# Design review: a minibinder against a DUF1797 family protein

The target, a DUF1797 family protein from Lactobacillaceae or possibly one domain of it: MSKTESEILPIISRLEAMVKDESKRIQVRNFDLYGLNLARVTFDHETRIFTLKEFRGNQLFEFDNIDLAAIDIYETLRDLKLTF

The starting binder, 93 residues long: SEEERAILARLFSLATTLYAYLLRRMARIRSPEELRALVEEMGRSIELMEELEEEMREYASPELFREVEGTIRGMIDYLKSKYRILRERARRQ

Modelled complex:
Amino acid sequence: MSKTESEILPIISRLEAMVKDESKRIQVRNFDLYGLNLARVTFDHETRIFTLKEFRGNQLFEFDNIDLAAIDIYETLRDLKLTF
Amino acid sequence: SEEERAILARLFSLATTLYAYLLRRMARIRSPEELRALVEEMGRSIELMEELEEEMREYASPELFREVEGTIRGMIDYLKSKYRILRERARRQ
């Protein structure tokens, strides 16, 4: 008995792990789809800002709220799925 | 269960955060460019809100989902109402 797997809950879990990992001031994670690196997320423990670099448009976005960062990543991945 | 309630709370938090963010954006429109960008973002955001509602329904028991059902539906319906108004305004620019 399993629920339909959420696409956004795994994203938020990865971001939460970045926030909890204080081994480095700057935490970096890459988000991939279909073997392509689509976005790189940076979390700075001093500023507590998430920075999302989206490689397909070479765009940079900053978020001071983990939920908004997760939503942006989700939408980026969804937009790629719709392209393919 | 305790896990179901935690997942529901997490999904509901995401939905309420998105909702509050969009309300702030709507209150701060200053240019035709901002209006057009917001309208495009609202369309995608409403789709996400509906997916969040569906996930809440799937991950929580019916009893537990009923605790938030009216609120999430109300947020979605309000955004749809505003989206139609703002889309028409953007079209007339």

The site on the target was mostly helical. It comprised hydrophobic Ile8, Leu9, Ile12, Ile66, Leu68 and Ile71, aromatic Phe63 and Tyr74, polar Asn65, and charged Asp67, Glu75, Arg78 and Asp79.

All structures and outcomes here were computed, and none was tested by experiment. Each round changed the best binder so far, called the parent. The starting binder could not be placed reliably on the target, so its contacts were unknown.

## Round 1

Leucine 18 to isoleucine, in helix 1, came with leucine 48 to proline, in helix 2. Their predicted effect was to reduce binding. The variant also lacked a reliable placement, though a proline may have disrupted its helix.

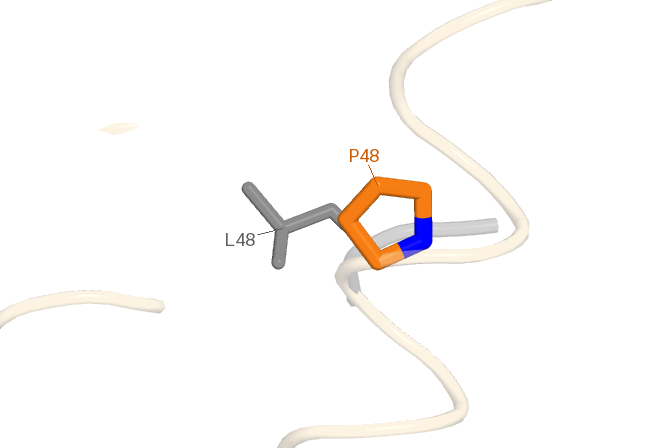
Leucine 48 to proline, old binder overlaid on the new pose, with old side chains gray, new ones orange and target residues blue (none lies close enough here). Throughout, dashed lines are the polar contacts of just the one model drawn; the text follows the consensus of the predictions, so the two can differ.

## Round 2

Leucine 48 to arginine and tyrosine 59 to alanine both altered helix 2. The predicted outcome was a loss of affinity. No dependable pose emerged to explain it.

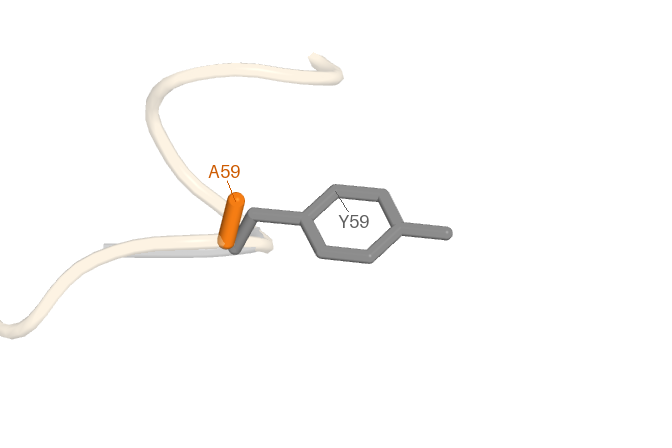
Tyrosine 59 to alanine, old binder overlaid on the new pose, with no target residue in range.

## Round 3

Glutamate 51 to aspartate and tyrosine 59 to arginine, again in helix 2, gave a binder likely on par with the parent. Its placement remained uncertain, and neither change was kept.

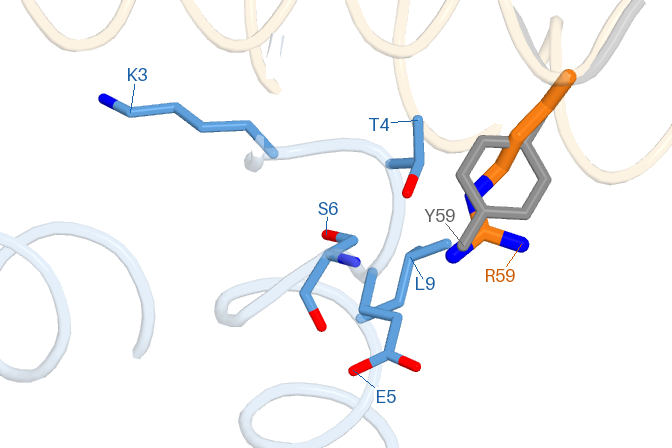
Tyrosine 59 to arginine, with target Lys3, Thr4, Glu5, Ser6 and Leu9.

## Round 4

Glutamate 51 to aspartate was tried alone. It did essentially nothing to predicted binding. Shortening the acid did not settle the pose, and the parent stayed.

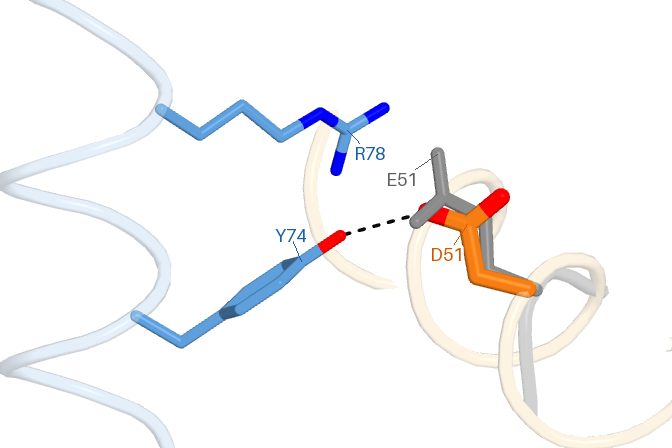
Glutamate 51 to aspartate, with target Tyr74 and Arg78.

## Round 5

Threonine 17 to tyrosine, in helix 1, joined glutamate 55 to threonine, glutamate 58 to lysine and tyrosine 59 to glutamate, in helix 2. The prediction was a loss of affinity. There were still no trustworthy contacts to interpret.

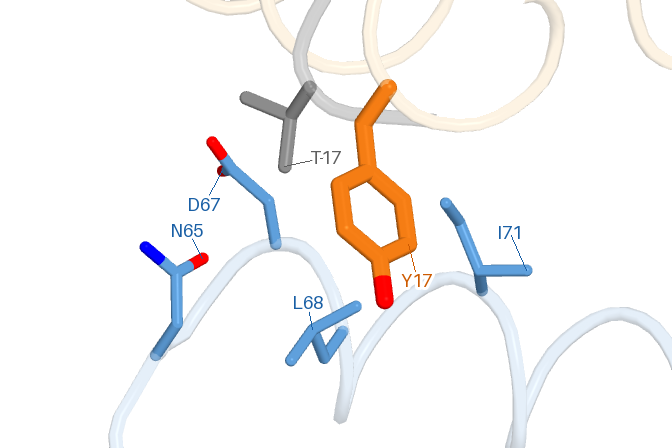
Threonine 17 to tyrosine, with target Asn65, Asp67, Leu68 and Ile71.

## Round 6

The changes were serine 31 to threonine in a loop, glutamate 55 to methionine in helix 2, and arginine 89 to glutamate in helix 3. The result was likely a better binder and became the parent.

A defined pose appeared, with Met55 against target Ile8 and Leu9, while Thr31 and Glu89 made no lasting contact. Replacing a charge with a flexible hydrophobic side chain plausibly suited that nonpolar patch, although the methionine was never tested alone.

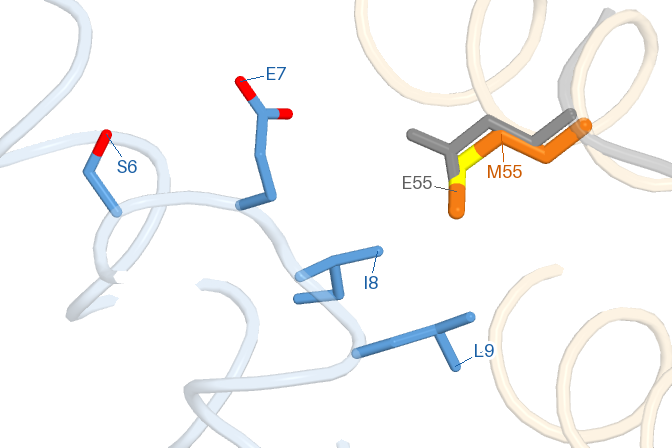
Glutamate 55 to methionine, with target Ser6, Glu7, Ile8 and Leu9.

## Round 7

Leucine 48 to valine was paired with glutamate 51 to aspartate. The leucine had rested on target Ile71 and Tyr74, and the glutamate had hydrogen-bonded to Tyr74 while sitting near the like charge of target Glu7. The pair improved predicted binding and was carried forward.

Val48 lay against target Tyr74 and Glu75. Asp51 kept the hydrogen bond, leaned on Tyr74 and formed a salt bridge with target Arg78. Binder Leu14 gained target Ile12 and Ile71, and Met55 traded Leu9 for Tyr74, while binder Ser13 lost a hydrogen bond to target Asp67. Shorter side chains may have seated the helices better and exchanged repulsion for attraction. The aspartate had been neutral in round 4, so any benefit from it apparently depended on other changes.

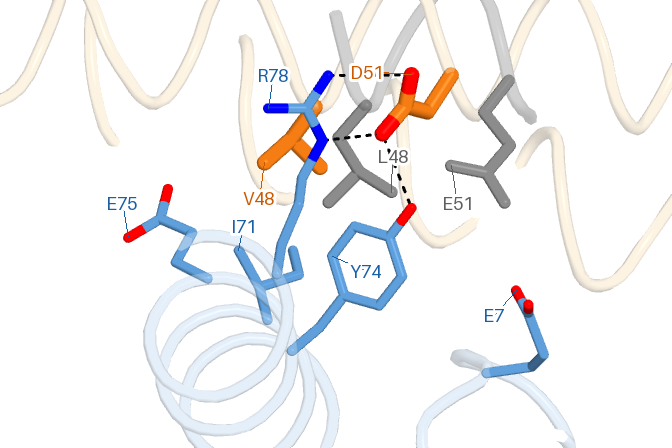
Leucine 48 to valine and glutamate 51 to aspartate, with target Glu7, Ile71, Tyr74, Glu75 and Arg78.

## Round 8

This round combined leucine 11 to phenylalanine, leucine 14 to phenylalanine, leucine 18 to histidine and serine 45 to glycine. Leu11 had touched target Leu9; Leu14 had nestled among Ile8, Ile12, Asp67 and Ile71; Leu18 had met Ile71; and Ser45 had grazed Glu75. The predicted outcome was a large loss of affinity.

The pose became unreliable. Aromatic rings may have crowded spaces that fitted leucine, but no single change could be blamed.

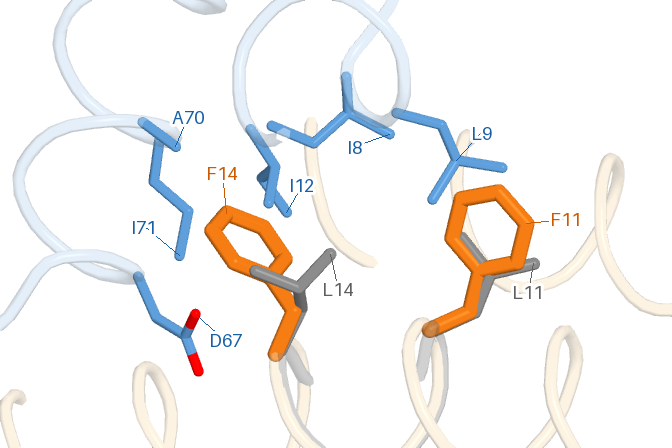
Leucines 11 and 14 to phenylalanine, overlaid on the parent's pose, with target Ile8, Leu9, Ile12, Asp67, Ala70 and Ile71.

## Round 9

Serine 13 to glutamine replaced a helix 1 residue that only brushed target Asp67. The variant was likely a better binder and became the parent. Gln13 also made only slight contact with Asp67, so the contacts did not explain the gain. Glutamine's longer reach or greater helix preference may have helped.

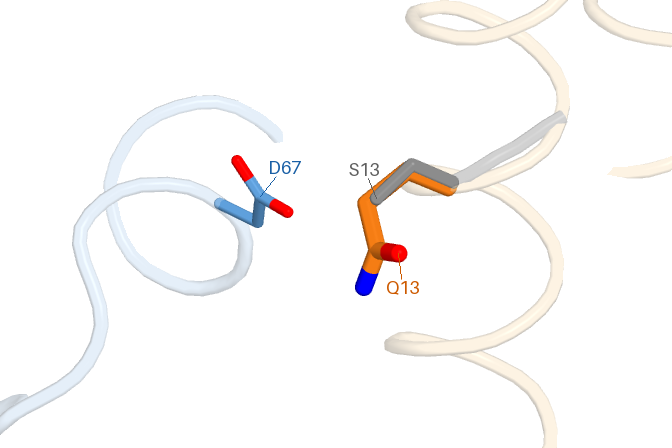
Serine 13 to glutamine, with target Asp67.

## Round 10

Leucine 18 to phenylalanine came with isoleucine 46 to valine. The leucine had contacted target Ile71, and the isoleucine had no persistent partner. Predicted binding was essentially unaltered, and the parent stayed.

Phe18 still met Ile71, Val46 remained uninvolved, and binder Arg44 gained a salt bridge with target Asp79. The ring seemed to do the same hydrophobic job as leucine.

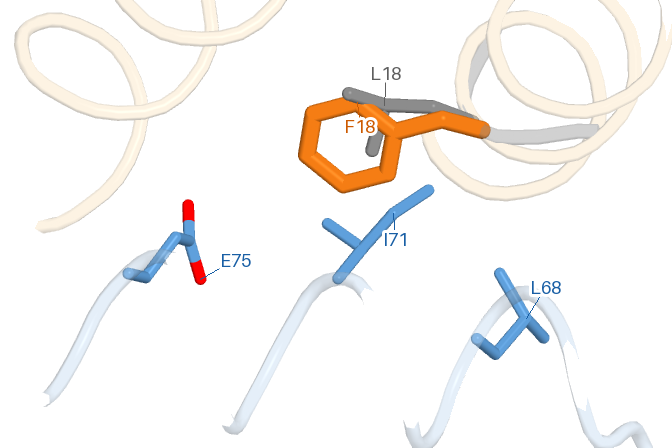
Leucine 18 to phenylalanine, with target Leu68, Ile71 and Glu75.

## Round 11

Arginine 10 to alanine, leucine 14 to tryptophan and leucine 52 to arginine were made together. Arg10 had lain on target Ile12 and formed a salt bridge with Asp67, Leu14 had filled the hydrophobic center, and Leu52 had skimmed target Ile8. A large loss of affinity was predicted.

The binder no longer docked convincingly. The missing salt bridge, tryptophan's bulk and a charge near Ile8 were all plausible causes.

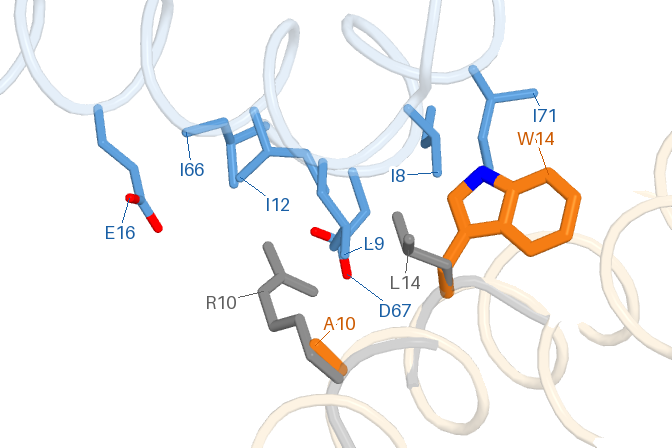
Leucine 14 to tryptophan and arginine 10 to alanine, overlaid on the parent's pose, with target Ile8, Leu9, Ile12, Glu16, Ile66, Asp67 and Ile71.

## Round 12

Leucine 14 to isoleucine accompanied threonine 17 to arginine and glutamate 47 to glycine. Beside the central Leu14, Thr17 had touched target Asp67 and Leu68 and hydrogen-bonded to Asp67. Glu47 had formed a salt bridge with target Arg78. The variant was likely a far poorer binder.

The pose survived. Ile14 kept the hydrophobic partners but lost Asp67, Arg17 formed a salt bridge with Asp67 but left Leu68, and Gly47 hardly reached Arg78. Binder Arg10 also came off target Ile12. Poorer fit along helix 1 may have outweighed the new charge pair.

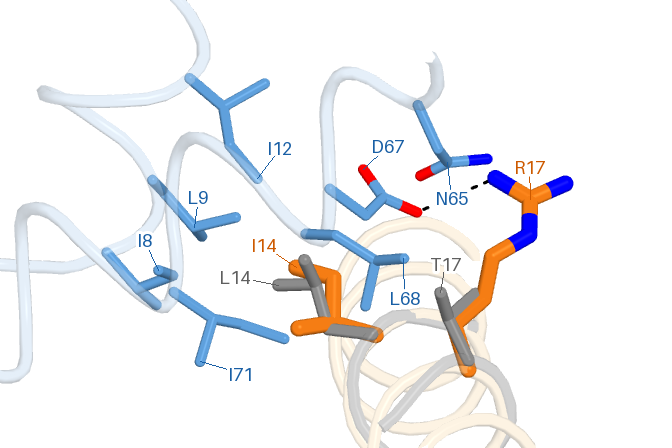
Leucine 14 to isoleucine and threonine 17 to arginine, with target Ile8, Leu9, Ile12, Asn65, Asp67, Leu68 and Ile71.

## Round 13

Glutamate 47 to glycine, removing the partner of target Arg78, was paired with tyrosine 59 to alanine, at a position without stable contacts. They did essentially nothing to predicted binding and were not kept.

Ala59 stayed clear of the target. Gly47 hydrogen-bonded to Arg78 through the backbone, as binder Ser45 did to target Glu75. Binder Arg44 engaged target Glu75 and Asp79, while Thr17 lost its hydrogen bond to Asp67. The Glu47 salt bridge thus seemed dispensable, pointing to the helix 1 changes as the trouble in round 12.

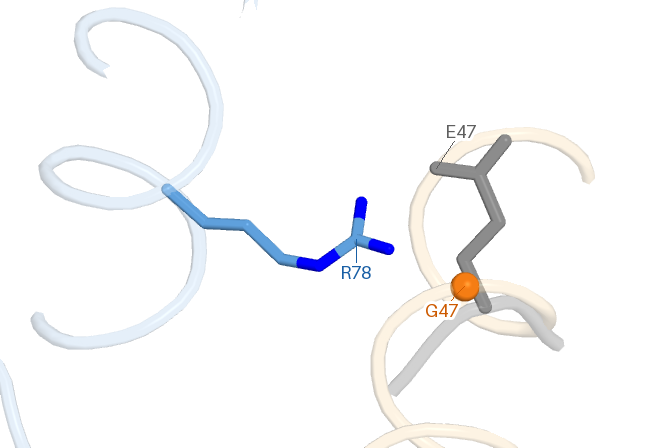
Glutamate 47 to glycine, with target Arg78.

## Round 14

Leucine 18 to phenylalanine, at the contact with target Ile71, was tried alone. No change in affinity was predicted, and the parent stayed. Phe18 kept that contact and the salt bridge from binder Arg44 to target Asp79 reappeared, suggesting room for either hydrophobic side chain.

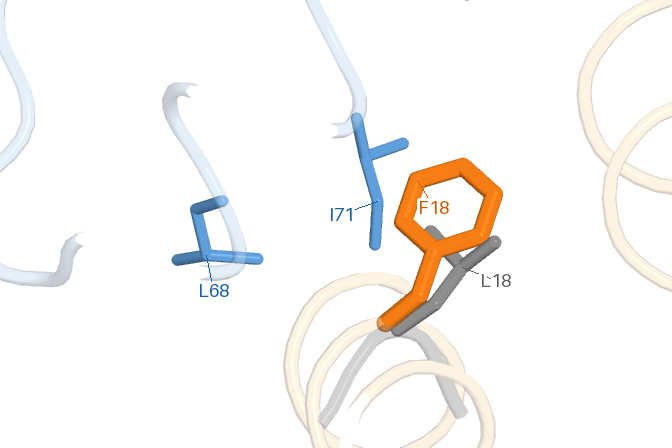
Leucine 18 to phenylalanine, with target Leu68 and Ile71.

## Round 15

Leucine 11 to alanine, tyrosine 21 to valine and glutamate 58 to tryptophan came together. Leu11 had covered target Leu9 and Tyr21 had covered Leu68, while Glu58 had no regular partner. This was likely a far poorer binder.

Its placement became uncertain, perhaps because smaller side chains uncovered both ends of the hydrophobic surface under helix 1.

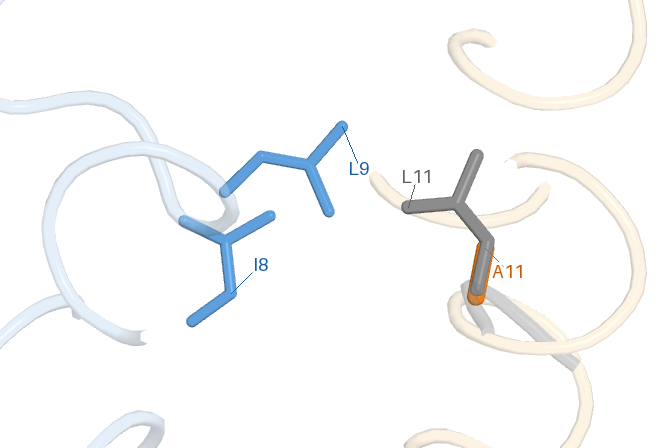
Leucine 11 to alanine, overlaid on the parent's pose, with target Ile8 and Leu9.

## Round 16

Leucine 11 to glutamate was combined with arginine 44 to lysine. The leucine had sat against target Leu9, and the arginine had lightly touched target Glu75 and Asp79. The pair sharply reduced predicted binding.

No reliable pose remained. Since lysine preserved the positive charge, an acid pressed against Leu9 was the likelier cause.

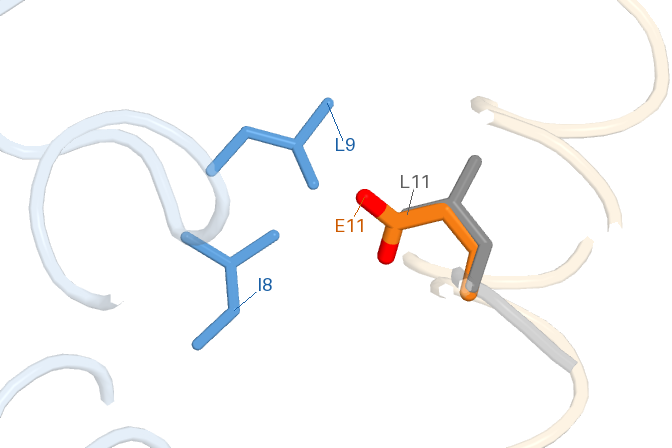
Leucine 11 to glutamate, overlaid on the parent's pose, with target Ile8 and Leu9.

## Round 17

The changes were leucine 14 to glutamate, threonine 17 to valine, leucine 52 to phenylalanine and tyrosine 59 to lysine. Leu14 had occupied the center, Thr17 had met target Asp67 and Leu68, Leu52 had brushed Ile8, and Tyr59 had no consistent contact. The predicted outcome was a large loss of affinity.

The pose was lost. Glu14 would have buried a charge among isoleucines and beside acidic Asp67, a plausible cause that was not isolated.

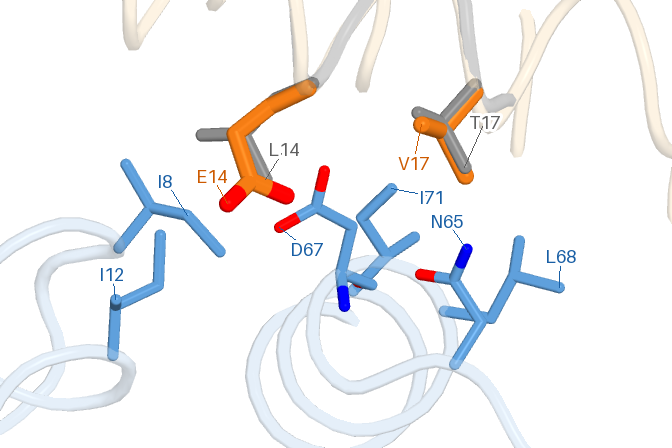
Leucine 14 to glutamate and threonine 17 to valine, overlaid on the parent's pose, with target Ile8, Ile12, Asn65, Asp67, Leu68 and Ile71.

## Round 18

Glutamate 41 to glutamine neutralized a helix 2 residue with no lasting target contact. The variant was likely on par with the parent and was not kept. Gln41 hydrogen-bonded to target Glu75, but such a peripheral bond may have added little over bonding to water.

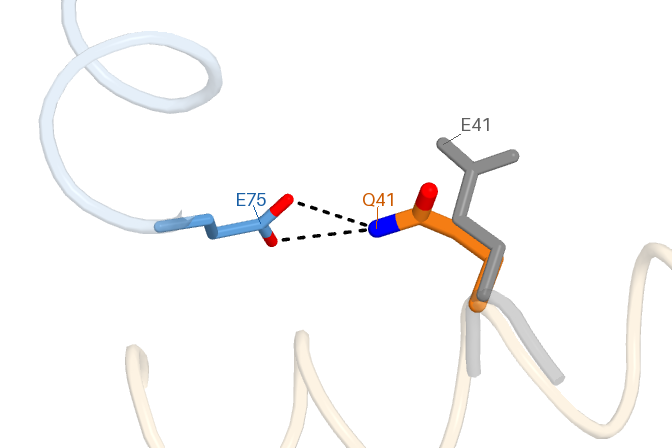
Glutamate 41 to glutamine, with target Glu75.

## Round 19

Leucine 18 to phenylalanine, glutamate 41 to glutamine, serine 45 to histidine and glutamate 47 to glycine were combined. In the parent, Leu18 met target Ile71, Glu41 had no steady partner, Ser45 hydrogen-bonded to Glu75, and Glu47 paired with Arg78. The combination improved predicted binding and was kept.

His45 hydrogen-bonded to target Glu75 through both side chain and backbone. Phe18 stayed on Ile71, while Gln41 and Gly47 only grazed Glu75 and Arg78, respectively. Binder Arg44 bridged to target Asp79 and Asp51 settled against Arg78, though Thr17 lost its hydrogen bond to Asp67. Histidine was the only change not already seen in a neutral variant, making it a plausible contributor, but the four may have worked jointly.

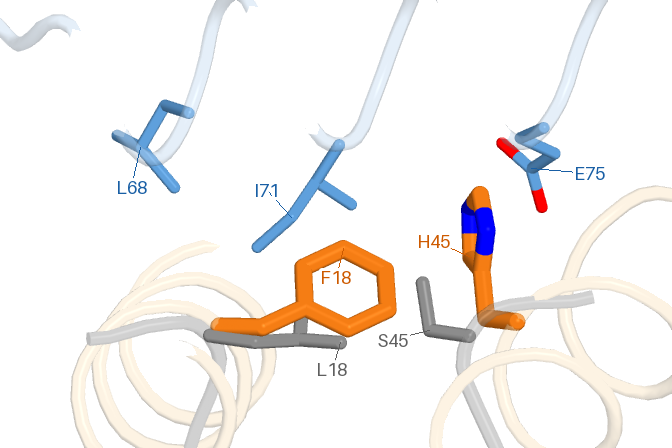
Leucine 18 to phenylalanine and serine 45 to histidine, with target Leu68, Ile71 and Glu75.

## The best design

The round 19 design, carrying the changes from rounds 6, 7, 9 and 19, was the best overall: SEEERAILARLFQLATTFYAYLLRRMARIRTPEELRALVEQMGRHIGVMEDLEEMMREYASPELFREVEGTIRGMIDYLKSKYRILREEARRQ

It was predicted to bind far better than the start, with a confidently modelled interface.

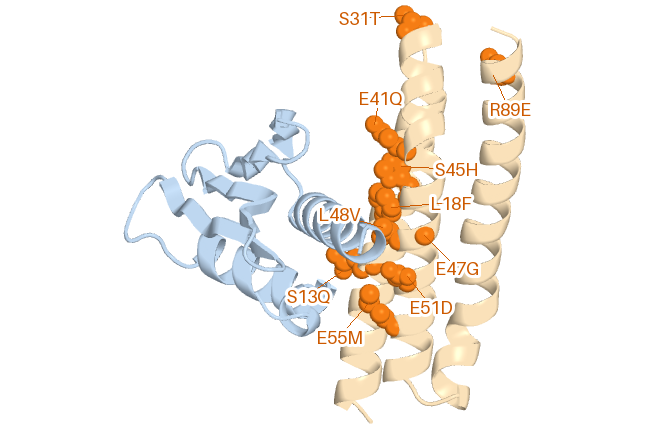
The final complex, target pale blue and binder pale orange, with side chains that differ from the start as orange spheres.

## What this target wants

The predictions favored a hydrophobic stripe on binder helix 1: Leu11 on target Leu9, Leu14 among Ile8, Ile12 and Ile71, leucine or phenylalanine at 18 on Ile71, and Tyr21 on Leu68. Beside it, binder Arg10 and Gln13 supplied a salt bridge and a hydrogen bond to target Asp67 in the final model, and compact Thr17 rested on Asp67 and Leu68.

On helix 2, they favored hydrophobic Val48 and Met55 around target Tyr74, with Met55 also reaching Ile8 and Tyr59 meeting Leu9. A short acid at binder position 51 suited target Tyr74 and Arg78, a hydrogen-bonding histidine at 45 suited Glu75, and Arg44 paired with Asp79.

The predictions argued most strongly against replacing binder Leu11 or Leu14. Every variant that did so, whether by altering size, branching or charge, fared far worse, although each carried other changes too. Extra polar contacts at the rim did not by themselves raise predicted affinity, and did not appear to make up for a disturbed hydrophobic center.